# Fitting a helical minibinder to glutaredoxin

How do you hold on to a patch of protein that is greasy in the middle and charged at the edges? The oily groups need covering, while the charges need partners or access to water. That is the problem posed by this site on a glutaredoxin from fabids, and we approach it with a 63-residue minibinder. Every structure and binding effect here is a computed prediction, and any of them may be mistaken.

The target: MQEAIPYRTNWLSAGSRDPPVVIKMVSENAVIVFGKRGCCMCHVVKRLLLGLGVNPVVYEVEEDGEVKVIEELTRMVGLEDGSRSSSVQFPAVFVGGKLFGGLERVMATHISGELVPILKDAGALWL

The starting binder: DDDDDKKLIKKEKIKEYKKMLKDVYKEVKEEYKEKNGDDDIIEEIERVFDEFMKMIERLADKA

Backbone model:
């Protein structure tokens, strides 16, 4: 099954290389968290989501892969939304295939009551 | 005029966040001690913990 992501964007001519696994992971999972191995923030995000009944995929990035993963996520976010953004920062939480934010955003929306509807819209919560 | 129930729920959520952070901090710190014992990594974990606590306090203040 070939990836449907267009590789003709060609700012590197690198689109025919093995596609970064992160693009596939974001598209295939209702909630995924990217973070540095050993980062407290990633673990807190996971615990908060588990308490809501969501079991996110957590992808812990080793130090030597961190720059590459951040670049790919940043490129994906720029292509998807067309907005200008600085590089993605860890922890990066994706909901429904779109960058949601980091831990502060998760906590703020949990306090405000916005988080659960967002998770339901993404198919991460059915009830 | 104040909705005491809403303020109490928010305070309870903030308290839960602080407890969760403290528990995670202990777990992450213990994990890294078992694997490496590198004091530089432990200091970084403590710095990140302190930044997290400041983040939670900012969220509490915006209530």
């Amino acid at each position: 099954m070939q990836e449907a992501i267009p590789y003709r964007t060609n700012w590197l001519s690198a689109g025919s290389r093995d596609p970064p696994v992160v693009i596939k992971m974001v598209s295939e999972n209702a909630v995924i968290v990217f973070g540095k191995r050993g980062c407290c923030m990633c673990h807190v995000v996971k615990r908060l989501l588990l308490g809501l009944g969501v079991n996110p995929v957590v992808y812990e990035v080793e130090e030597d892969g961190e720059v590459k993963v951040i670049e790919e996520l940043t490129r994906m976010v720029g292509l998807e939304d067309g907005s200008r953004s600085s590089s993605v920062q860890f922890p990066a939480v994706f909901v429904g295939g779109k960058l949601f934010g980091g831990l502060e955003r998760v906590m703020a929306t949990h306090i405000s009551g916005e988080l659960v509807p967002i998770l339901k819209d993404a198919g991460a919560l059915w009830l | 005029d104040d909705d005491d129930d809403k303020k109490l729920i928010k305070k309870e959520k903030i308290k839960e966040y602080k407890k969760m952070l403290k528990d995670v901090y202990k777990e992450v710190k213990e994990e890294y001690k078992e694997k490496n014992g590198d004091d530089d990594i432990i200091e970084e974990i403590e710095r990140v913990f302190d930044e997290f606590m400041k983040m939670i306090e900012r969220l509490a203040d915006k209530a």

The target offers two helical stretches, one carrying C40, M41, V44 and L48, the other L103, M107 and I111. The binder's first helix lays Y17, M20, V24 and V28 across this surface, and its second adds V48, F52, M55, I56 and L59. At the edges, binder E27 pairs with target R47, and binder R58 with target E104.

Each trial makes one or more swaps in the best design so far, which we call the incumbent.

## K6M

Variant K6M is predicted to preserve affinity. Neither lysine nor methionine makes steady contact with the target from this early position in the first helix. Elsewhere, binder L59 picks up target I111 and binder M20 lets go of target V44, to no apparent net effect. The starting design remains the incumbent.

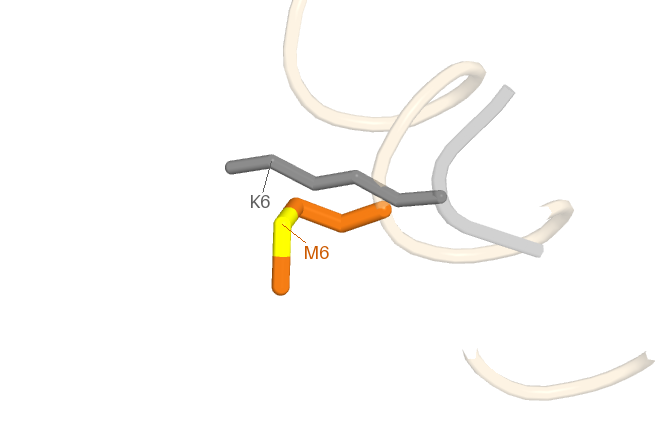
Binder swap K6M, with the old side chain gray and the new one orange; target residues, blue in these close-ups, are too distant to appear. Each close-up shows one of several predicted models, with close polar atoms joined by dashes; the description keeps to bonds found in a majority of the models.

## Y32A

With Y32A, the modelled complex seems just as tightly bound. The tyrosine rests on target G38 and hydrogen-bonds to the backbone of target R37 and G38, and alanine gives all of that up. Perhaps water serves those backbone groups about as well. We keep the incumbent.

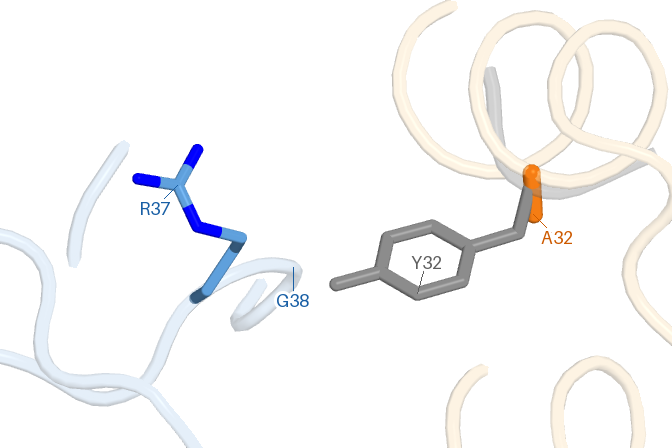
Binder swap Y32A beside target R37 and G38.

## Y32K

Honestly, the Y32K mutant looks like a wash in the prediction. Lysine only grazes target G38 and loses the tyrosine's hydrogen bonds. Since very different side chains fare alike, we can infer that this position contributes little. Y32 stays.

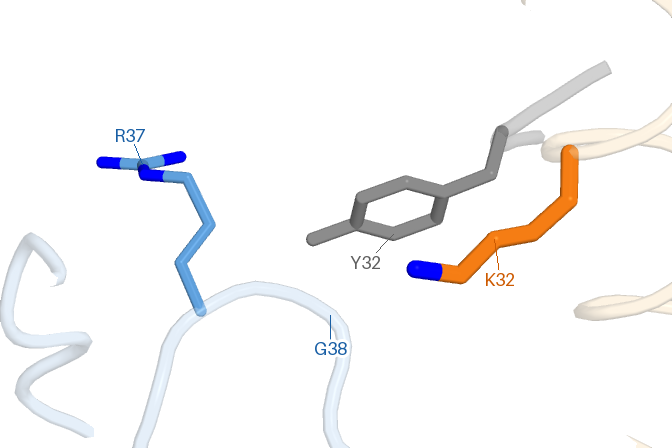
Binder swap Y32K beside target R37 and G38.

## V28T

V28T comes out of the computation as affinity-preserving. Threonine is nearly valine's shape, with a hydroxyl in place of a methyl. It keeps target G38 and C40 but loses H43, so this spot appears to tolerate a little polarity. The incumbent stands.

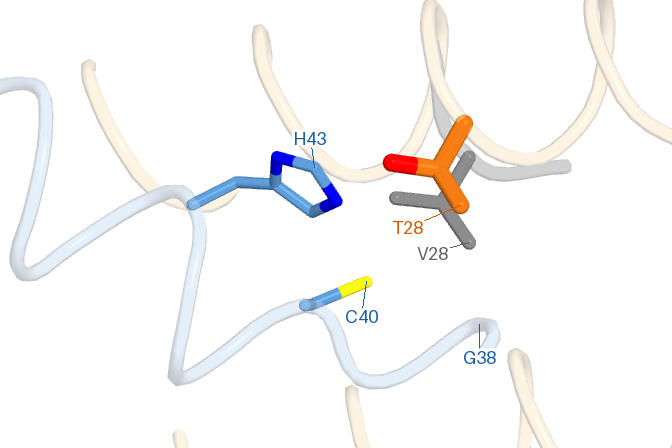
Binder swap V28T with target G38, C40 and H43.

## L59I

With L59I, the complex is expected to hold together about as tightly. Leucine lies against target E104, M107 and A108. Isoleucine, the same size but branched nearer the backbone, keeps E104 and M107, while binder F52 slips off target M41. These losses seem to cost little, and leucine stays.

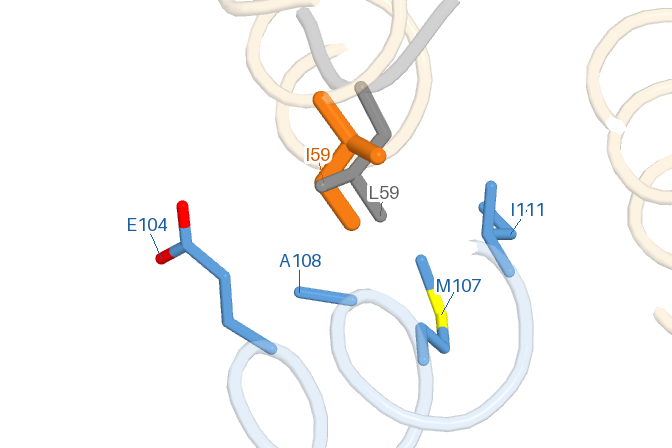
Binder swap L59I with target E104, M107, A108 and I111.

## F52R

The F52R mutant looks like a step backward in predicted binding. Phenylalanine sits against target M41, V44 and L103, all nonpolar. With arginine there is no reliable docked arrangement, so we have no new contacts to read. A plausible explanation is the cost of pushing a long, positively charged side chain into that oily patch. We discard the swap.

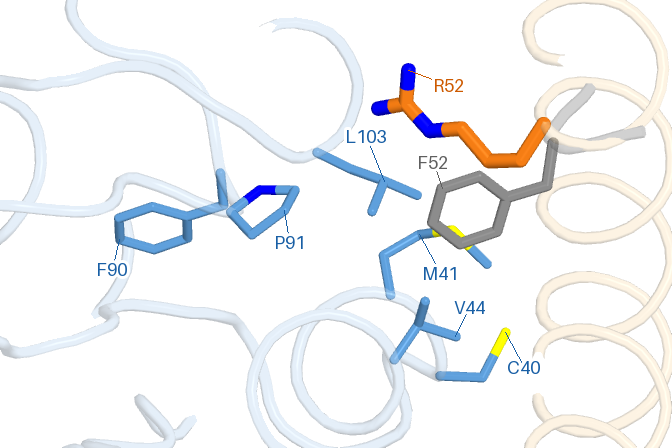
Binder swap F52R among target C40, M41, V44, F90, P91 and L103.

## K13E, E27M and R58E

The variant combining K13E, E27M and R58E is predicted to lower affinity, and its placement on the target is uncertain. In the incumbent, K13 hydrogen-bonds to the backbone of target H110 and leans on H110 and I111. The other swaps remove the charges that pair with target R47 and E104, and E58 would put like charges together. Any of these could hurt, but we cannot apportion the blame. None goes forward.

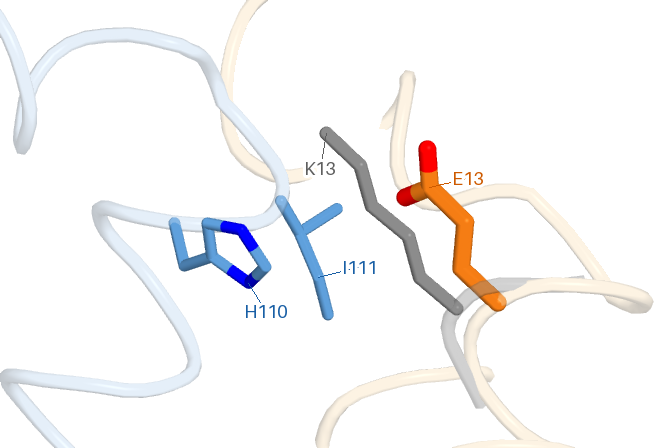
Binder swap K13E near target H110 and I111, with the variant laid onto the earlier design's pose.

## F52M

With F52M, the modelled complex seems more tightly bound. Methionine keeps the ring's contacts with target M41, V44 and L103 and adds C40, while binder L59 gains target I111. A slimmer, flexible, uncharged side chain may settle into this patch more easily than a rigid ring. This variant becomes the incumbent.

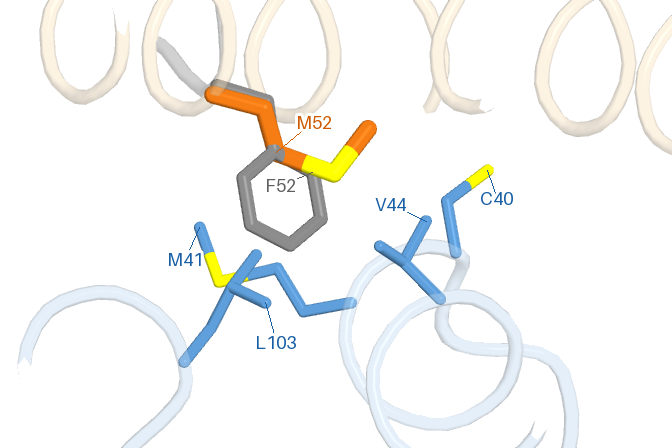
Binder swap F52M with target C40, M41, V44 and L103.

## Y17L

Honestly, the Y17L mutant looks like a large improvement in predicted binding. Leucine touches the same target residues as tyrosine, L48, M107, H110 and I111, and actually gives up a hydrogen bond to H110.

So why the gain? These neighbors are mostly nonpolar, and a smaller hydrocarbon side chain may let the helices seat better. Distant contacts do shift: binder I45 and F49 reach target C40 as binder V24 and V28 leave it, and F49 also meets target V44. We carry L17 forward alongside M52.

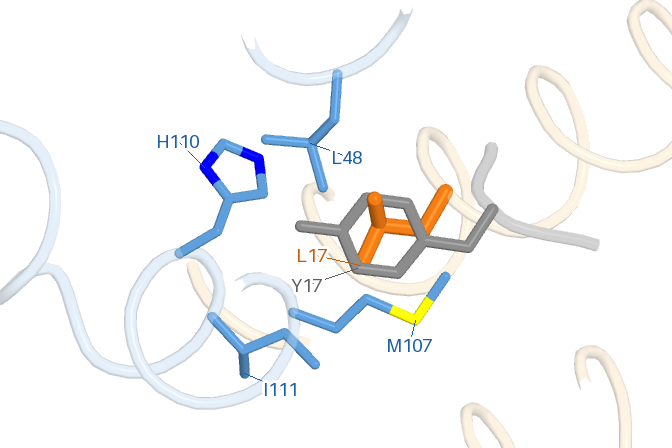
Binder swap Y17L with target L48, M107, H110 and I111.

## E16R, E27R and I56T

Together, E16R, E27R and I56T are computed to lower affinity sharply, leaving no trustworthy bound structure. In the incumbent, E16 only brushes target H110, E27 forms the salt bridge with target R47, and I56 covers target M107. Arginine facing arginine is a natural suspect, and so is a smaller, polar threonine against methionine, but this trial cannot separate the swaps. The incumbent stays.

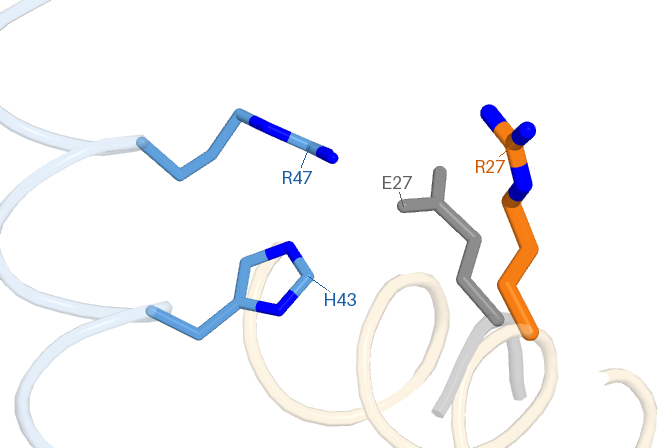
Binder swap E27R near target H43 and R47, with the variant laid onto the earlier design's pose.

## K13R, V48E and M52N

With K13R, V48E and M52N, the predicted complex seems more tightly bound. Arginine keeps lysine's contacts and extends its hydrogen bonding from the backbone of target H110 to that of I111. This suits the end of a helix, where carbonyls lack their usual partners. E48 touches target M41 as valine did, while N52 keeps only M41 of methionine's neighbors. Binder V24, Y25 and V28 now meet target C40.

It is tempting to credit arginine, but no swap is tested alone. We do learn that, in this company, position 52 can be small and polar. All three swaps enter the incumbent.

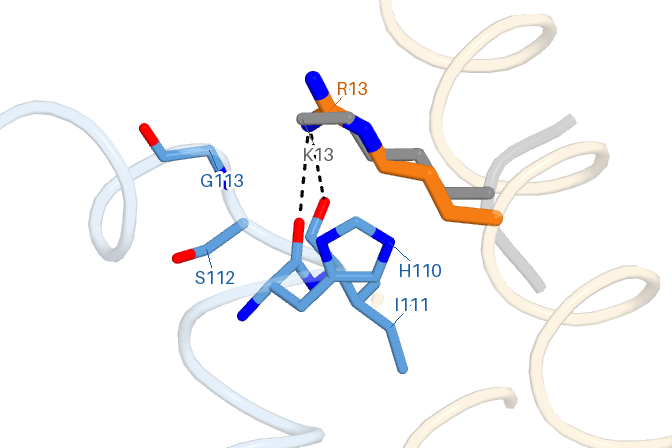
Binder swap K13R with target H110, I111, S112 and G113.

## Y25H

The Y25H mutant looks like a step backward in the modelling. Tyrosine rests against target C40, whereas the smaller, more polar histidine hardly reaches it, and binder M55 also loses target M107. The larger ring probably covers the cysteine better, so we keep Y25.

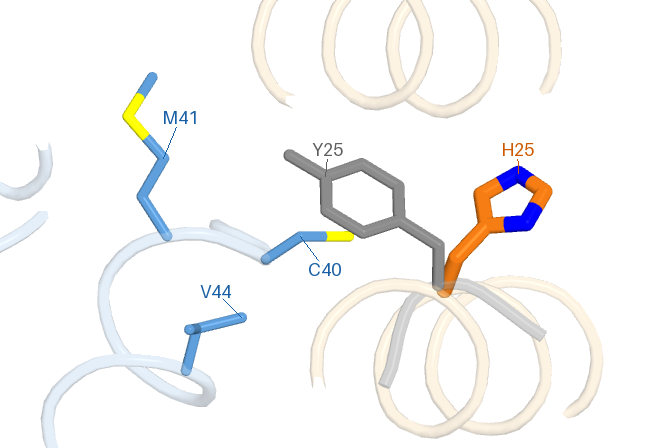
Binder swap Y25H with target C40, M41 and V44.

## I56L

Variant I56L is expected to preserve affinity. Isoleucine's firm contact with target M107 becomes a light touch on M107 and I111, while binder N52 gains target L103. These small shifts may offset each other. The incumbent is unchanged.

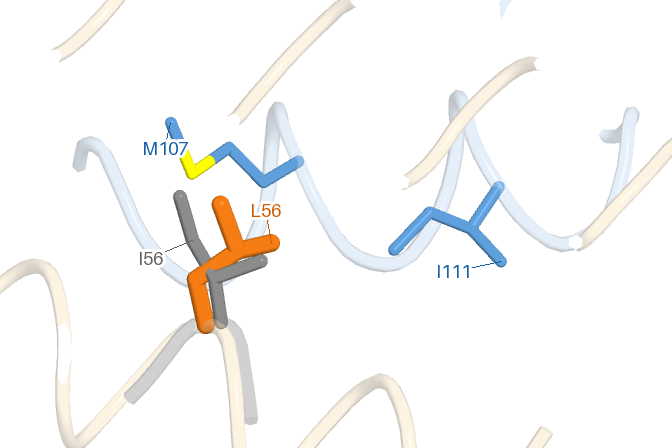
Binder swap I56L with target M107 and I111.

## E31D

With E31D, the computed complex seems no tighter and no looser. The swap shortens an acidic side chain and keeps its charge, and neither version has a lasting contact with the target. E31 stays.

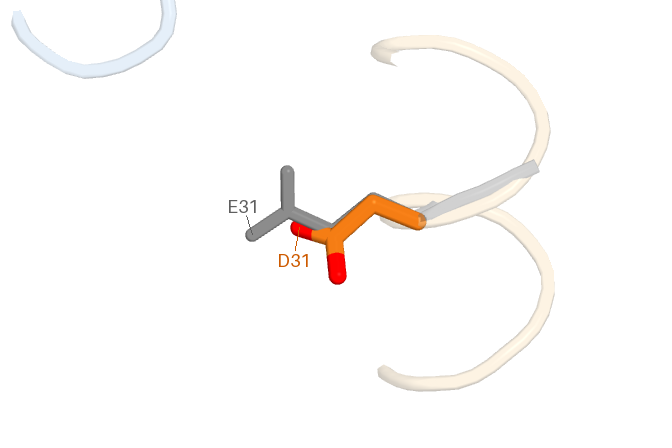
Binder swap E31D, with no target residue close enough to be drawn.

## L59M

Honestly, the L59M mutant looks like a setback for predicted affinity. Methionine touches target E104, M107, A108 and I111, just as leucine does, and binder L21 even gains target V44. The contacts do not explain the loss, though a longer, floppier chain may fit less snugly. We keep leucine.

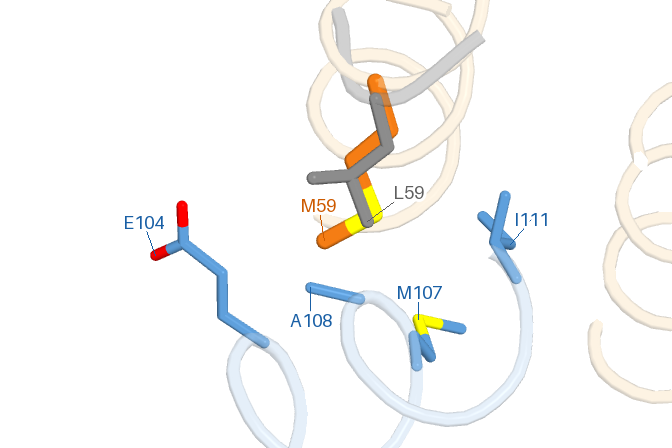
Binder swap L59M with target E104, M107, A108 and I111.

## L59F

L59F is predicted to be affinity-lowering. The ring retains leucine's target neighbors, but binder R13 loses its hydrogen bond to the backbone of target I111, and binder M55 loses target L103. The extra bulk may nudge the binder out of position. Taken with isoleucine and methionine, this suggests a preference for a compact, branched side chain. L59 stays.

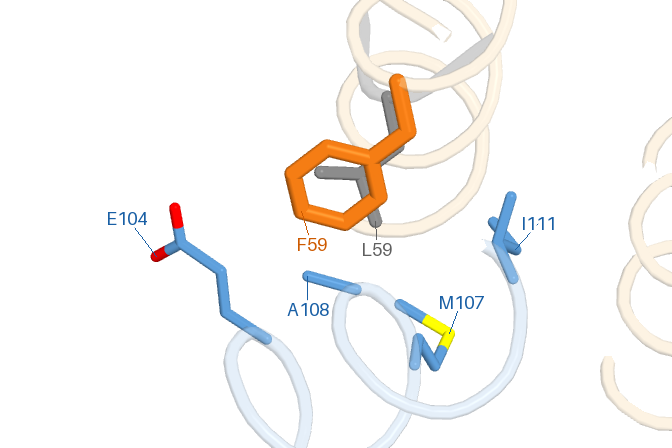
Binder swap L59F with target E104, M107, A108 and I111.

## The resulting design

The best design is the incumbent formed by K13R, V48E and M52N. Relative to the start it carries K13R, Y17L, V48E and F52N, and it is predicted to bind far better, with a confidently modelled interface.

Its sequence: DDDDDKKLIKKERIKELKKMLKDVYKEVKEEYKEKNGDDDIIEEIEREFDENMKMIERLADKA

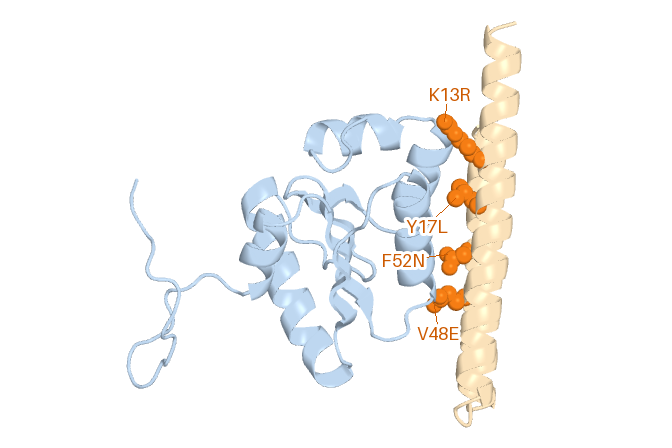
The whole final complex, with the target pale blue, the binder pale orange and the side chains that differ from the start as orange spheres.

## What this target wants

The predictions favor compact hydrocarbon side chains around target M107 and I111: leucine over tyrosine at binder position 17, and leucine or isoleucine at 56 and 59. Binder M20, V24 and M55 extend the nonpolar cover, though they are never varied. Against target C40, tyrosine at binder position 25 does better than histidine, and 28 accepts valine or threonine.

At the edges, the favored design offers arginine at binder position 13 to the backbone of target H110 and I111, and glutamate at 27 to target R47, although neither is tested alone. Position 52 does best with neutral side chains slimmer than phenylalanine, either methionine or, in combination with R13 and E48, asparagine. Binder positions 6, 31 and 32 seem indifferent to the swaps tried.

The predictions argue against arginine at binder position 52, methionine or phenylalanine at 59 and, more tentatively, like charges facing target R47 or E104. Overall, they appear to reward the fit of a side chain more than its size.